Editing a minibinder against the glycine cleavage system H protein

The target was the glycine cleavage system H protein from Methylophaga lonarensis: MAECEVHENPEQLKYTTQHLWLEQQAGDVWKLGITEFAQDQLGDLVYVTLPSLGEVYSEGAIVAVLESVKSATEITLPFTGTVTMINQELADRPELINQEPYEGGWLFSVSPKQQTDMQQFLSAADYDALLDA

The starting design was a 67-residue minibinder: SEMMRQIKALIADYRAQYEIISAIGSRRERKRLKAELKREFRRLTKAPEAEGRRLARIASGEEPPDQ

Predicted structure:
Amino acid sequence: MAECEVHENPEQLKYTTQHLWLEQQAGDVWKLGITEFAQDQLGDLVYVTLPSLGEVYSEGAIVAVLESVKSATEITLPFTGTVTMINQELADRPELINQEPYEGGWLFSVSPKQQTDMQQFLSAADYDALLDA
Amino acid sequence: SEMMRQIKALIADYRAQYEIISAIGSRRERKRLKAELKREFRRLTKAPEAEGRRLARIASGEEPPDQ
């Protein structure tokens, strides 16, 4: 079916009010990226600065910078943790963030210092409600 | 850092050229020039990125400093 390219906010992910998505993975690891809404607001991505692999970042620390044709956006970590993986494809293909925000456009993975409180994150339904407000 | 300053300058140049190209009337030429701009930008960012990685290894003790 040739529908409009509307990307639903996947139900299996968690979200923040700063338009990050989080996917829980094995071993208490979380993969993070920006939502379809966020990539649409930013416009075409030109350059991505990712965190240092293996480094510990505190909650609220700037861990990435997304540079678009319009502006720059700083990504802050929603909890203290260690960066365990980074998406190295973004060096050559920052447009993956625009094209596949929930798939190939992921940014990095983090292992939390302490067990993450799931209540601090939004469900897809709650995030949808945030966007409608 | 010196790497980030260099890359930010390249991004600023990219944005300026992107604006100029976007004003060109020919869609075919806009597309061609934007692709060329992207290739050149990627070429120009490689050296600062490589130097930044080298300096990071030196700071961590994984590589001796230059003399």

The site on the target combined exposed hydrophobic side chains (Val46, Tyr47 and Val69) with acidic ones (Asp44, Glu67, Asp92 and Glu95). The binder's first helix lay against Val46, Tyr47 and the stretch from Glu67 to Ser71, while its second helix ran past Val46 and Tyr47 and reached Asp92 and Glu95. Every structure and every effect on binding described here came from computation, not experiment.

Trial 1 changed the binder's Ile7 to Ser and Glu49 to Ala. The variant's predicted affinity for the target decreased sharply. Both original residues had rested against the target's Tyr47, and Glu49 had also hydrogen bonded to it. The variant could not be placed reliably. Shorter side chains probably left that ring less covered, though neither edit was tested alone.

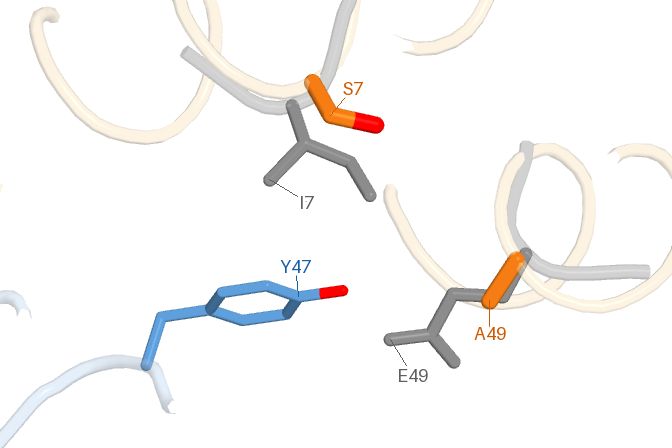
Ile7 to Ser and Glu49 to Ala near the target's Tyr47, overlaid on the earlier pose, with old side chains gray, new ones orange and target residues blue. Only one of the repeated predictions is pictured each time, with dashes for its possible hydrogen bonds; the description keeps to bonds found in a majority of the models.

Trial 2 changed Tyr14 to Trp in the first helix, and the binder was predicted to hold the target more loosely. Tyr14 had sat against the target's Val46, whereas the Trp version had no dependable binding position. Trp is also aromatic, but its larger ring system may have fitted the space poorly.

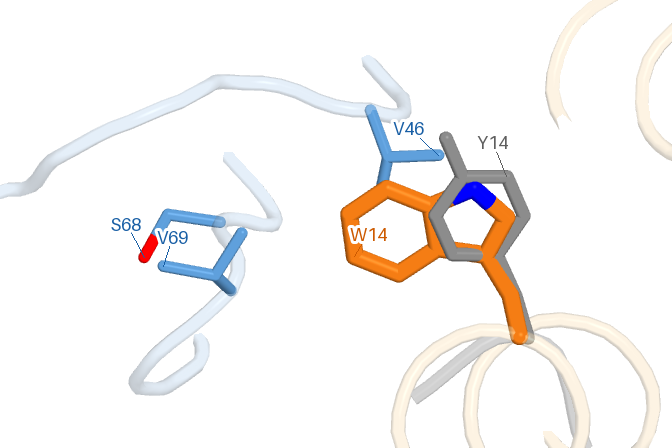
Tyr14 to Trp, with the target's Val46, Ser68 and Val69.

Following trial 3, Arg15 to Trp with Tyr18 to Met, the binder was expected to bind much less tightly. Arg15 had formed a salt bridge with the target's Glu67, hydrogen bonded to the backbone of Ser68 and Ser71, and leaned on Val69 and Ser71. Tyr18 had also touched Val69. The new arrangement was uncertain, but Trp has neither the charge nor the multiple hydrogen bond donors of Arg, and Met may have added to the loss.

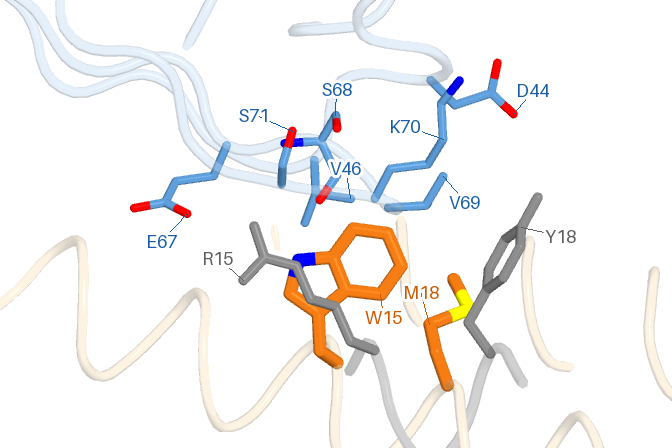
Arg15 to Trp and Tyr18 to Met, overlaid on the earlier pose, with target residues including Glu67, Val69 and Ser71.

Trial 4 changed Lys38 to Glu in the second helix, and predicted binding went down. Lys38 had made a salt bridge with the target's Glu95, while Glu38 kept no consistent contact. The edit both removed that pairing and put a negative charge near an acidic patch, so repulsion may have mattered more than the missing bridge.

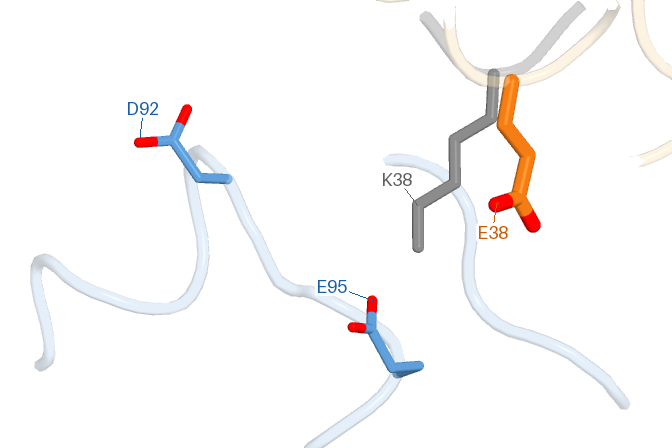
Lys38 to Glu, with the target's Asp92 and Glu95.

Trial 5 changed Arg15 alone, to Thr. According to the prediction, this variant bound far worse than the best design so far, still the starting one. No trustworthy complex emerged. Thr is short and neutral, so it presumably could not span the distance to the target's Glu67 and the backbone of Ser68 and Ser71.

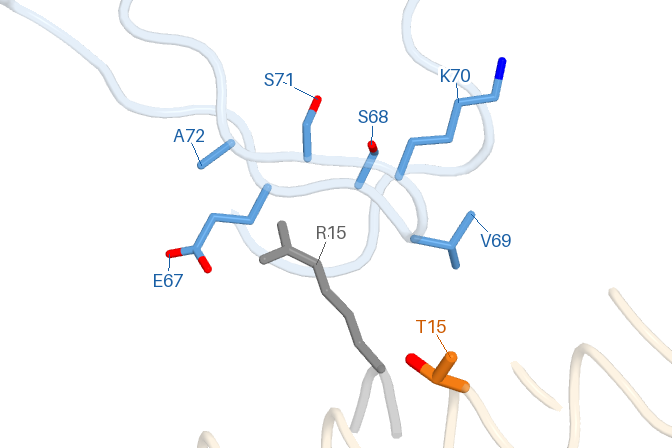
Arg15 to Thr, with the target's Glu67 through Ala72.

As a result of Arg15 to Met in trial 6, computed affinity fell steeply. Met keeps much of the length and flexibility of Arg and could in principle lie against the target's Val69, yet its placement was unresolved. That suggested the position depended on the charged, hydrogen bonding tip of Arg as well as its reach.

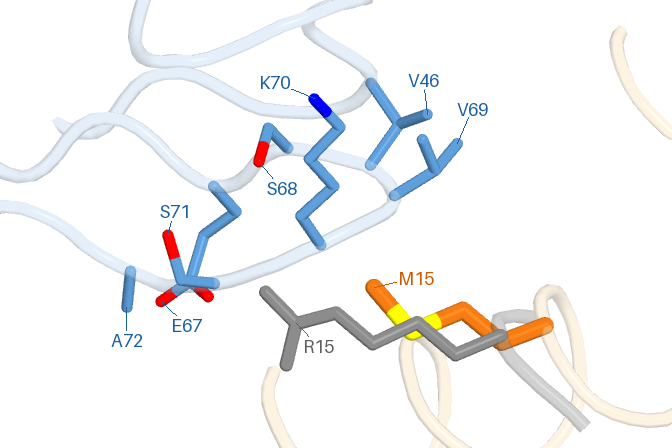
Arg15 to Met, with the target's Val46 and Glu67 through Ala72.

Trial 7 combined Ile7 to Val with Phe41 to Leu, and predicted affinity decreased. Ile7 had contacted the target's Tyr47, and Phe41 had covered both Val46 and Tyr47. The replacements were still hydrophobic but smaller, and the model left their contacts in doubt. A looser fit over this patch was a plausible cause, with each edit's share unknown.

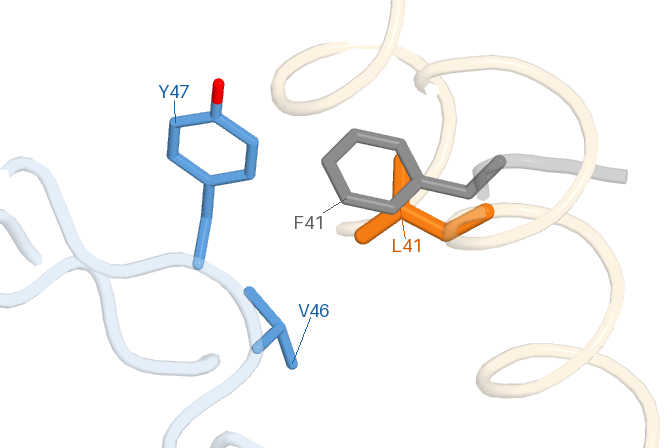
Phe41 to Leu, with the target's Val46 and Tyr47.

Trial 8 paired Arg15 to Glu with Lys38 to His, and the binder was modelled as binding much more loosely. The old side chains had formed salt bridges with the target's Glu67 and Glu95, respectively. The variant found no clear docking position. Glu15 would be expected to repel Glu67, and the effect of the mostly neutral His could not be separated from that.

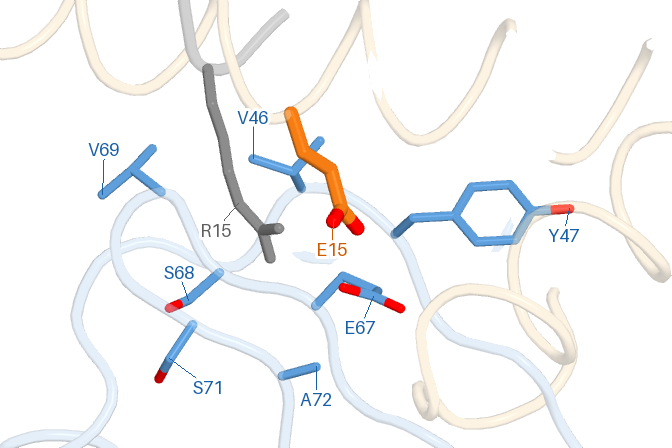
Arg15 to Glu, overlaid on the earlier pose, with target residues including Glu67, Ser68 and Ser71.

Following trial 9, Thr45 to Lys with Leu55 to Ala, the binder was expected to bind more tightly. Thr45 had only rested on the target's Tyr47. Lys45 kept that contact and added a hydrogen bond to the backbone of Ala91 and a salt bridge with Asp92. Lys suits such a spot because its hydrocarbon stem can lie on a ring while its amine reaches an acid beyond. The binder's Glu49 stopped packing against Tyr47, and position 55 had no lasting target contact before or after. Lys45 was therefore the likelier contributor, though it was not tested alone. Both edits were carried forward.

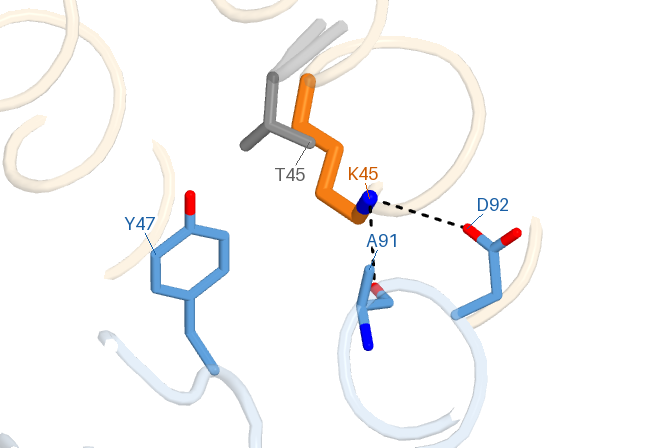
Thr45 to Lys, with the target's Tyr47, Ala91 and Asp92.

Trial 10 changed Tyr18 to Trp and Lys38 to Pro, and predicted binding dropped a long way. In the best design so far, Tyr18 hydrogen bonded to the target's Asp44 and touched Val69, while Lys38 paired with Glu95. The variant's pose was unreliable. Trp lacks the Tyr hydroxyl and Pro tends to disrupt helices, so either could have been responsible.

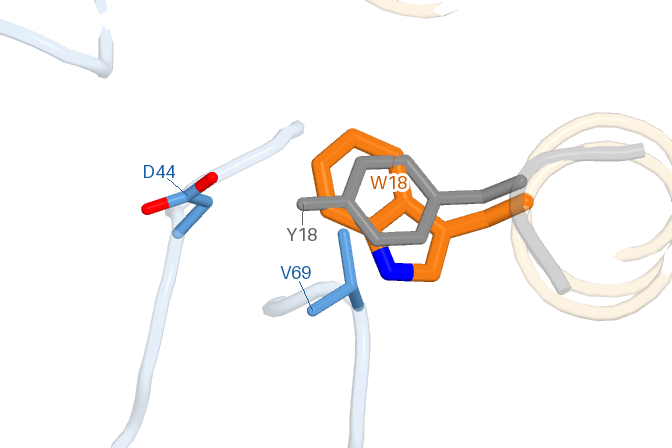
Tyr18 to Trp, with the target's Asp44 and Val69.

Trial 11 changed Tyr18 to Arg and Lys38 to Glu. By the prediction, it bound far worse than the best design so far, with no settled position on the target. Arg might have paired with the target's Asp44, but it gave up the ring that had lain on Val69. Glu38 had already been unfavorable on its own, so the loss could not be assigned to Arg18 alone.

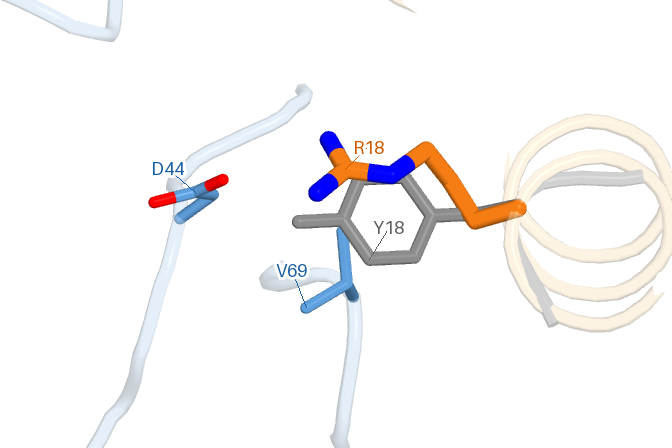
Tyr18 to Arg, overlaid on the earlier pose, with the target's Asp44 and Val69.

With Lys8 to Tyr and Arg15 to Tyr in trial 12, computed affinity decreased greatly. Lys8 had only grazed the target's Glu67, whereas Arg15 had bridged to it and bonded to the adjoining loop. The new contacts could not be established. Both edits removed positive charge near Glu67, and the earlier single edits made losing Arg15 a likely enough explanation.

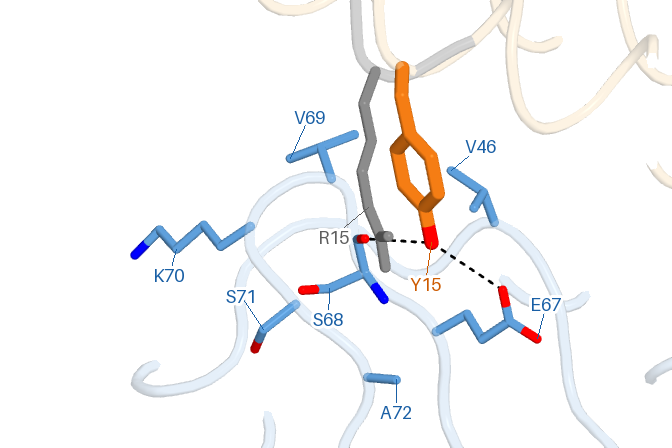
Arg15 to Tyr, with the target's Val46 and Glu67 through Ala72.

Trial 13 changed Tyr14 to Met and Phe41 to Tyr, and the variant's predicted affinity was much lower. Both original rings had lain against the target's Val46, with Phe41 also meeting Tyr47. The model gave no firm placement. One edit removed a ring and the other added a hydroxyl at a hydrophobic contact, and either may have spoiled the fit.

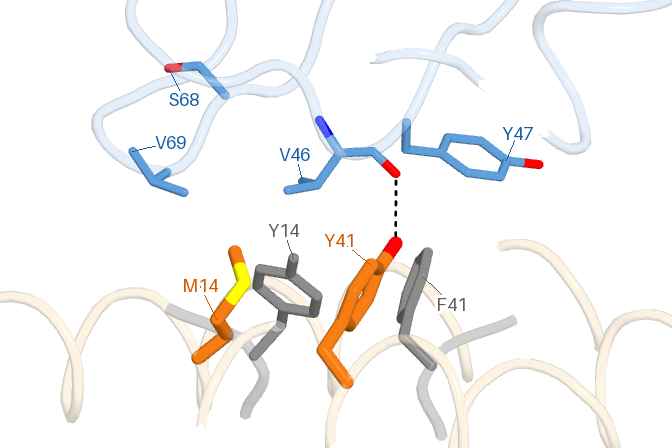
Tyr14 to Met and Phe41 to Tyr, with the target's Val46, Tyr47, Ser68 and Val69.

Trial 14 changed Arg27 to Lys in the second helix, and the binder was predicted to hold the target more tightly. Neither side chain made sustained contact with the target, and the charge stayed the same, so the contacts did not explain the gain. Lys27 was carried forward.

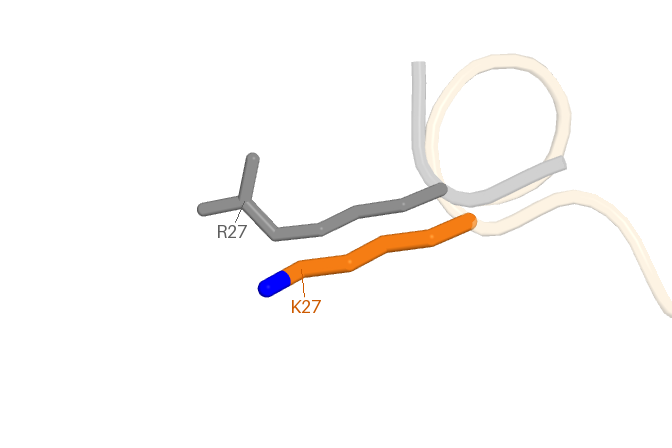
Arg27 to Lys, with no target residue near enough to be drawn.

Following trial 15, Lys8 to Arg with Tyr14 to Arg, the binder was expected to bind far less tightly. In the best design so far, Lys8 formed a salt bridge with the target's Glu67, and Tyr14 still sat on Val46. The variant's binding position was unclear. Arg8 preserved the charge, so replacing the ring beside Val46 with a charged group seemed the more probable cause, although the edits were not separated.

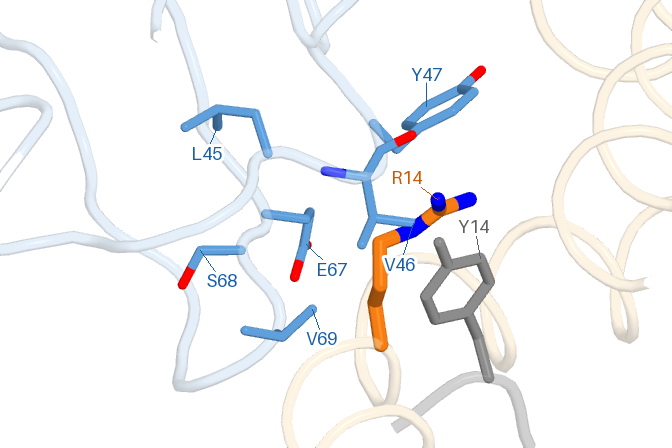
Tyr14 to Arg, overlaid on the earlier pose, with target residues including Val46, Tyr47 and Val69.

Trial 16 changed both Arg15 and Arg42 to Trp, and predicted binding went down heavily. Besides the Arg15 contacts around the target's Glu67, this gave up the Arg42 salt bridge with Glu95 and its hydrogen bond to the backbone of Asp92. No credible complex was modelled. Bulky neutral rings seemed poorly matched to these acidic spots, but since Arg15 was also lost, the trial said little about Arg42 itself.

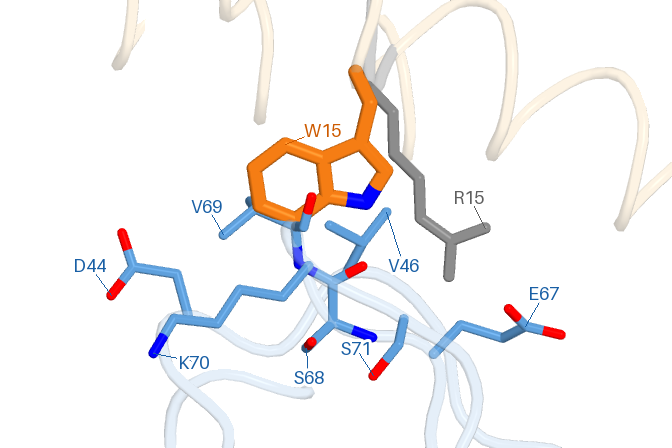
Arg15 to Trp, overlaid on the earlier pose, with target residues including Glu67, Ser68 and Ser71.

Trial 17 changed Ala16 to Val and Lys38 to Met. According to the prediction, it bound better than the best design so far. Position 16 stayed out of regular contact with the target. Met38 gave up the salt bridge with Glu95 and only brushed the target's Leu45, Val46 and Pro94. Meanwhile, the binder's Tyr14 gained packing against Val69, and Tyr18 against Asp44. The binder may have seated more snugly, though neither edit could take sole credit. The Lys38 bridge was evidently dispensable here, which supported repulsion as the problem with Glu38. Both edits were carried forward.

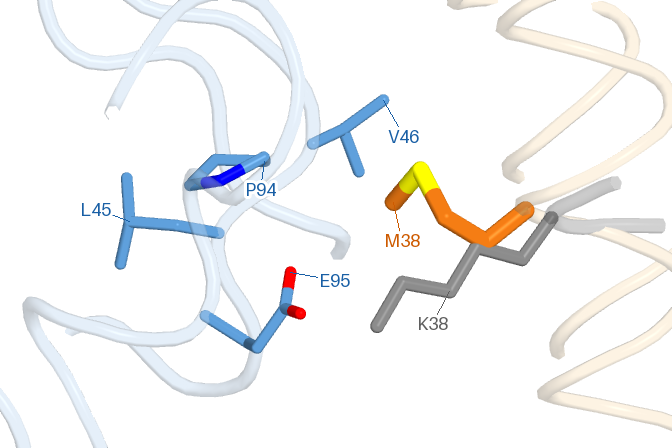
Lys38 to Met, with the target's Leu45, Val46, Pro94 and Glu95.

Trial 18 tried Arg15 to Met on this updated design, and computed affinity decreased sharply. Arg15 had still been tying together the target's Glu67, Ser68, Val69 and Ser71, and the Met version again lacked a convincing pose. The gains elsewhere apparently could not make up for those polar contacts.

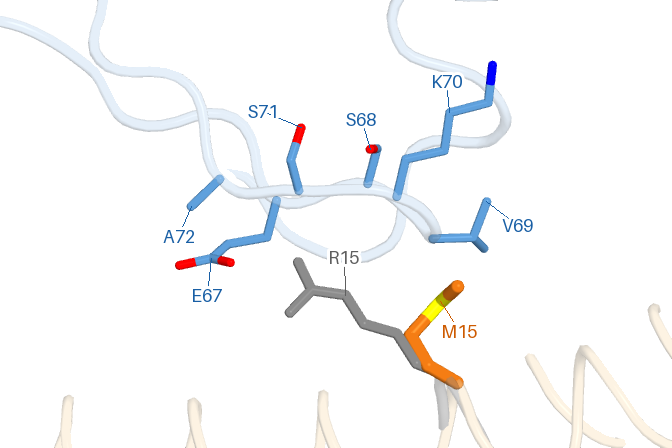
Arg15 to Met, with the target's Glu67 through Ala72.

The best design overall came from trial 17 and carried Ala16 to Val, Arg27 to Lys, Lys38 to Met, Thr45 to Lys and Leu55 to Ala. It was predicted to bind far better than the starting design, with a confidently modelled interface.

Its sequence was: SEMMRQIKALIADYRVQYEIISAIGSKRERKRLKAELMREFRRLKKAPEAEGRRAARIASGEEPPDQ

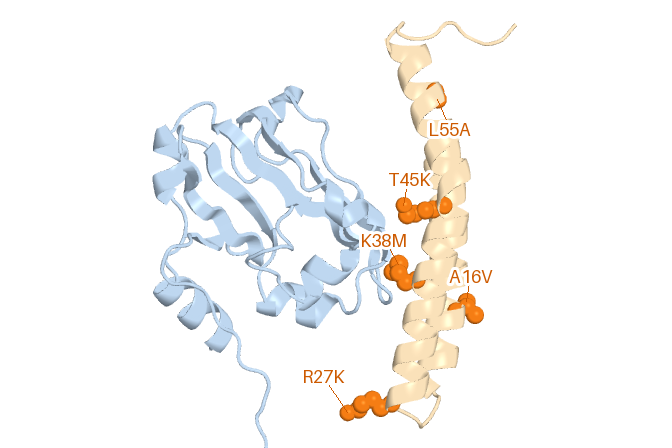
The whole final complex, with the target pale blue, the binder pale orange and side chains that differ from the start as orange spheres.

Against this target, the predictions favored a close hydrophobic fit bordered by long, positively charged side chains. The clearest preference was for Arg at binder position 15, pairing with the target's Glu67 and bonding to the backbone of Ser68 and Ser71. Every variant that replaced it fared far worse. In the final model, the binder's Lys8 also paired with Glu67, Arg42 with Glu95, and Lys45 with Asp92.

For the hydrophobic center, the predictions favored keeping the binder's Ile7, Ile11 and Phe41 around the target's Tyr47, with Glu49 hydrogen bonding to it. They also favored Tyr14 over Val46 and Val69, and Tyr18 between Val69 and Asp44. Most of that evidence came from paired edits, and Ile11 was never varied. Position 38 accepted a neutral Met, while the retained edits at 16, 27 and 55 had no direct interface role. The things to avoid were losing Arg15, placing acids opposite the target's acids, shrinking the side chains around Tyr47, and swapping the binder's interface aromatics, even for other rings.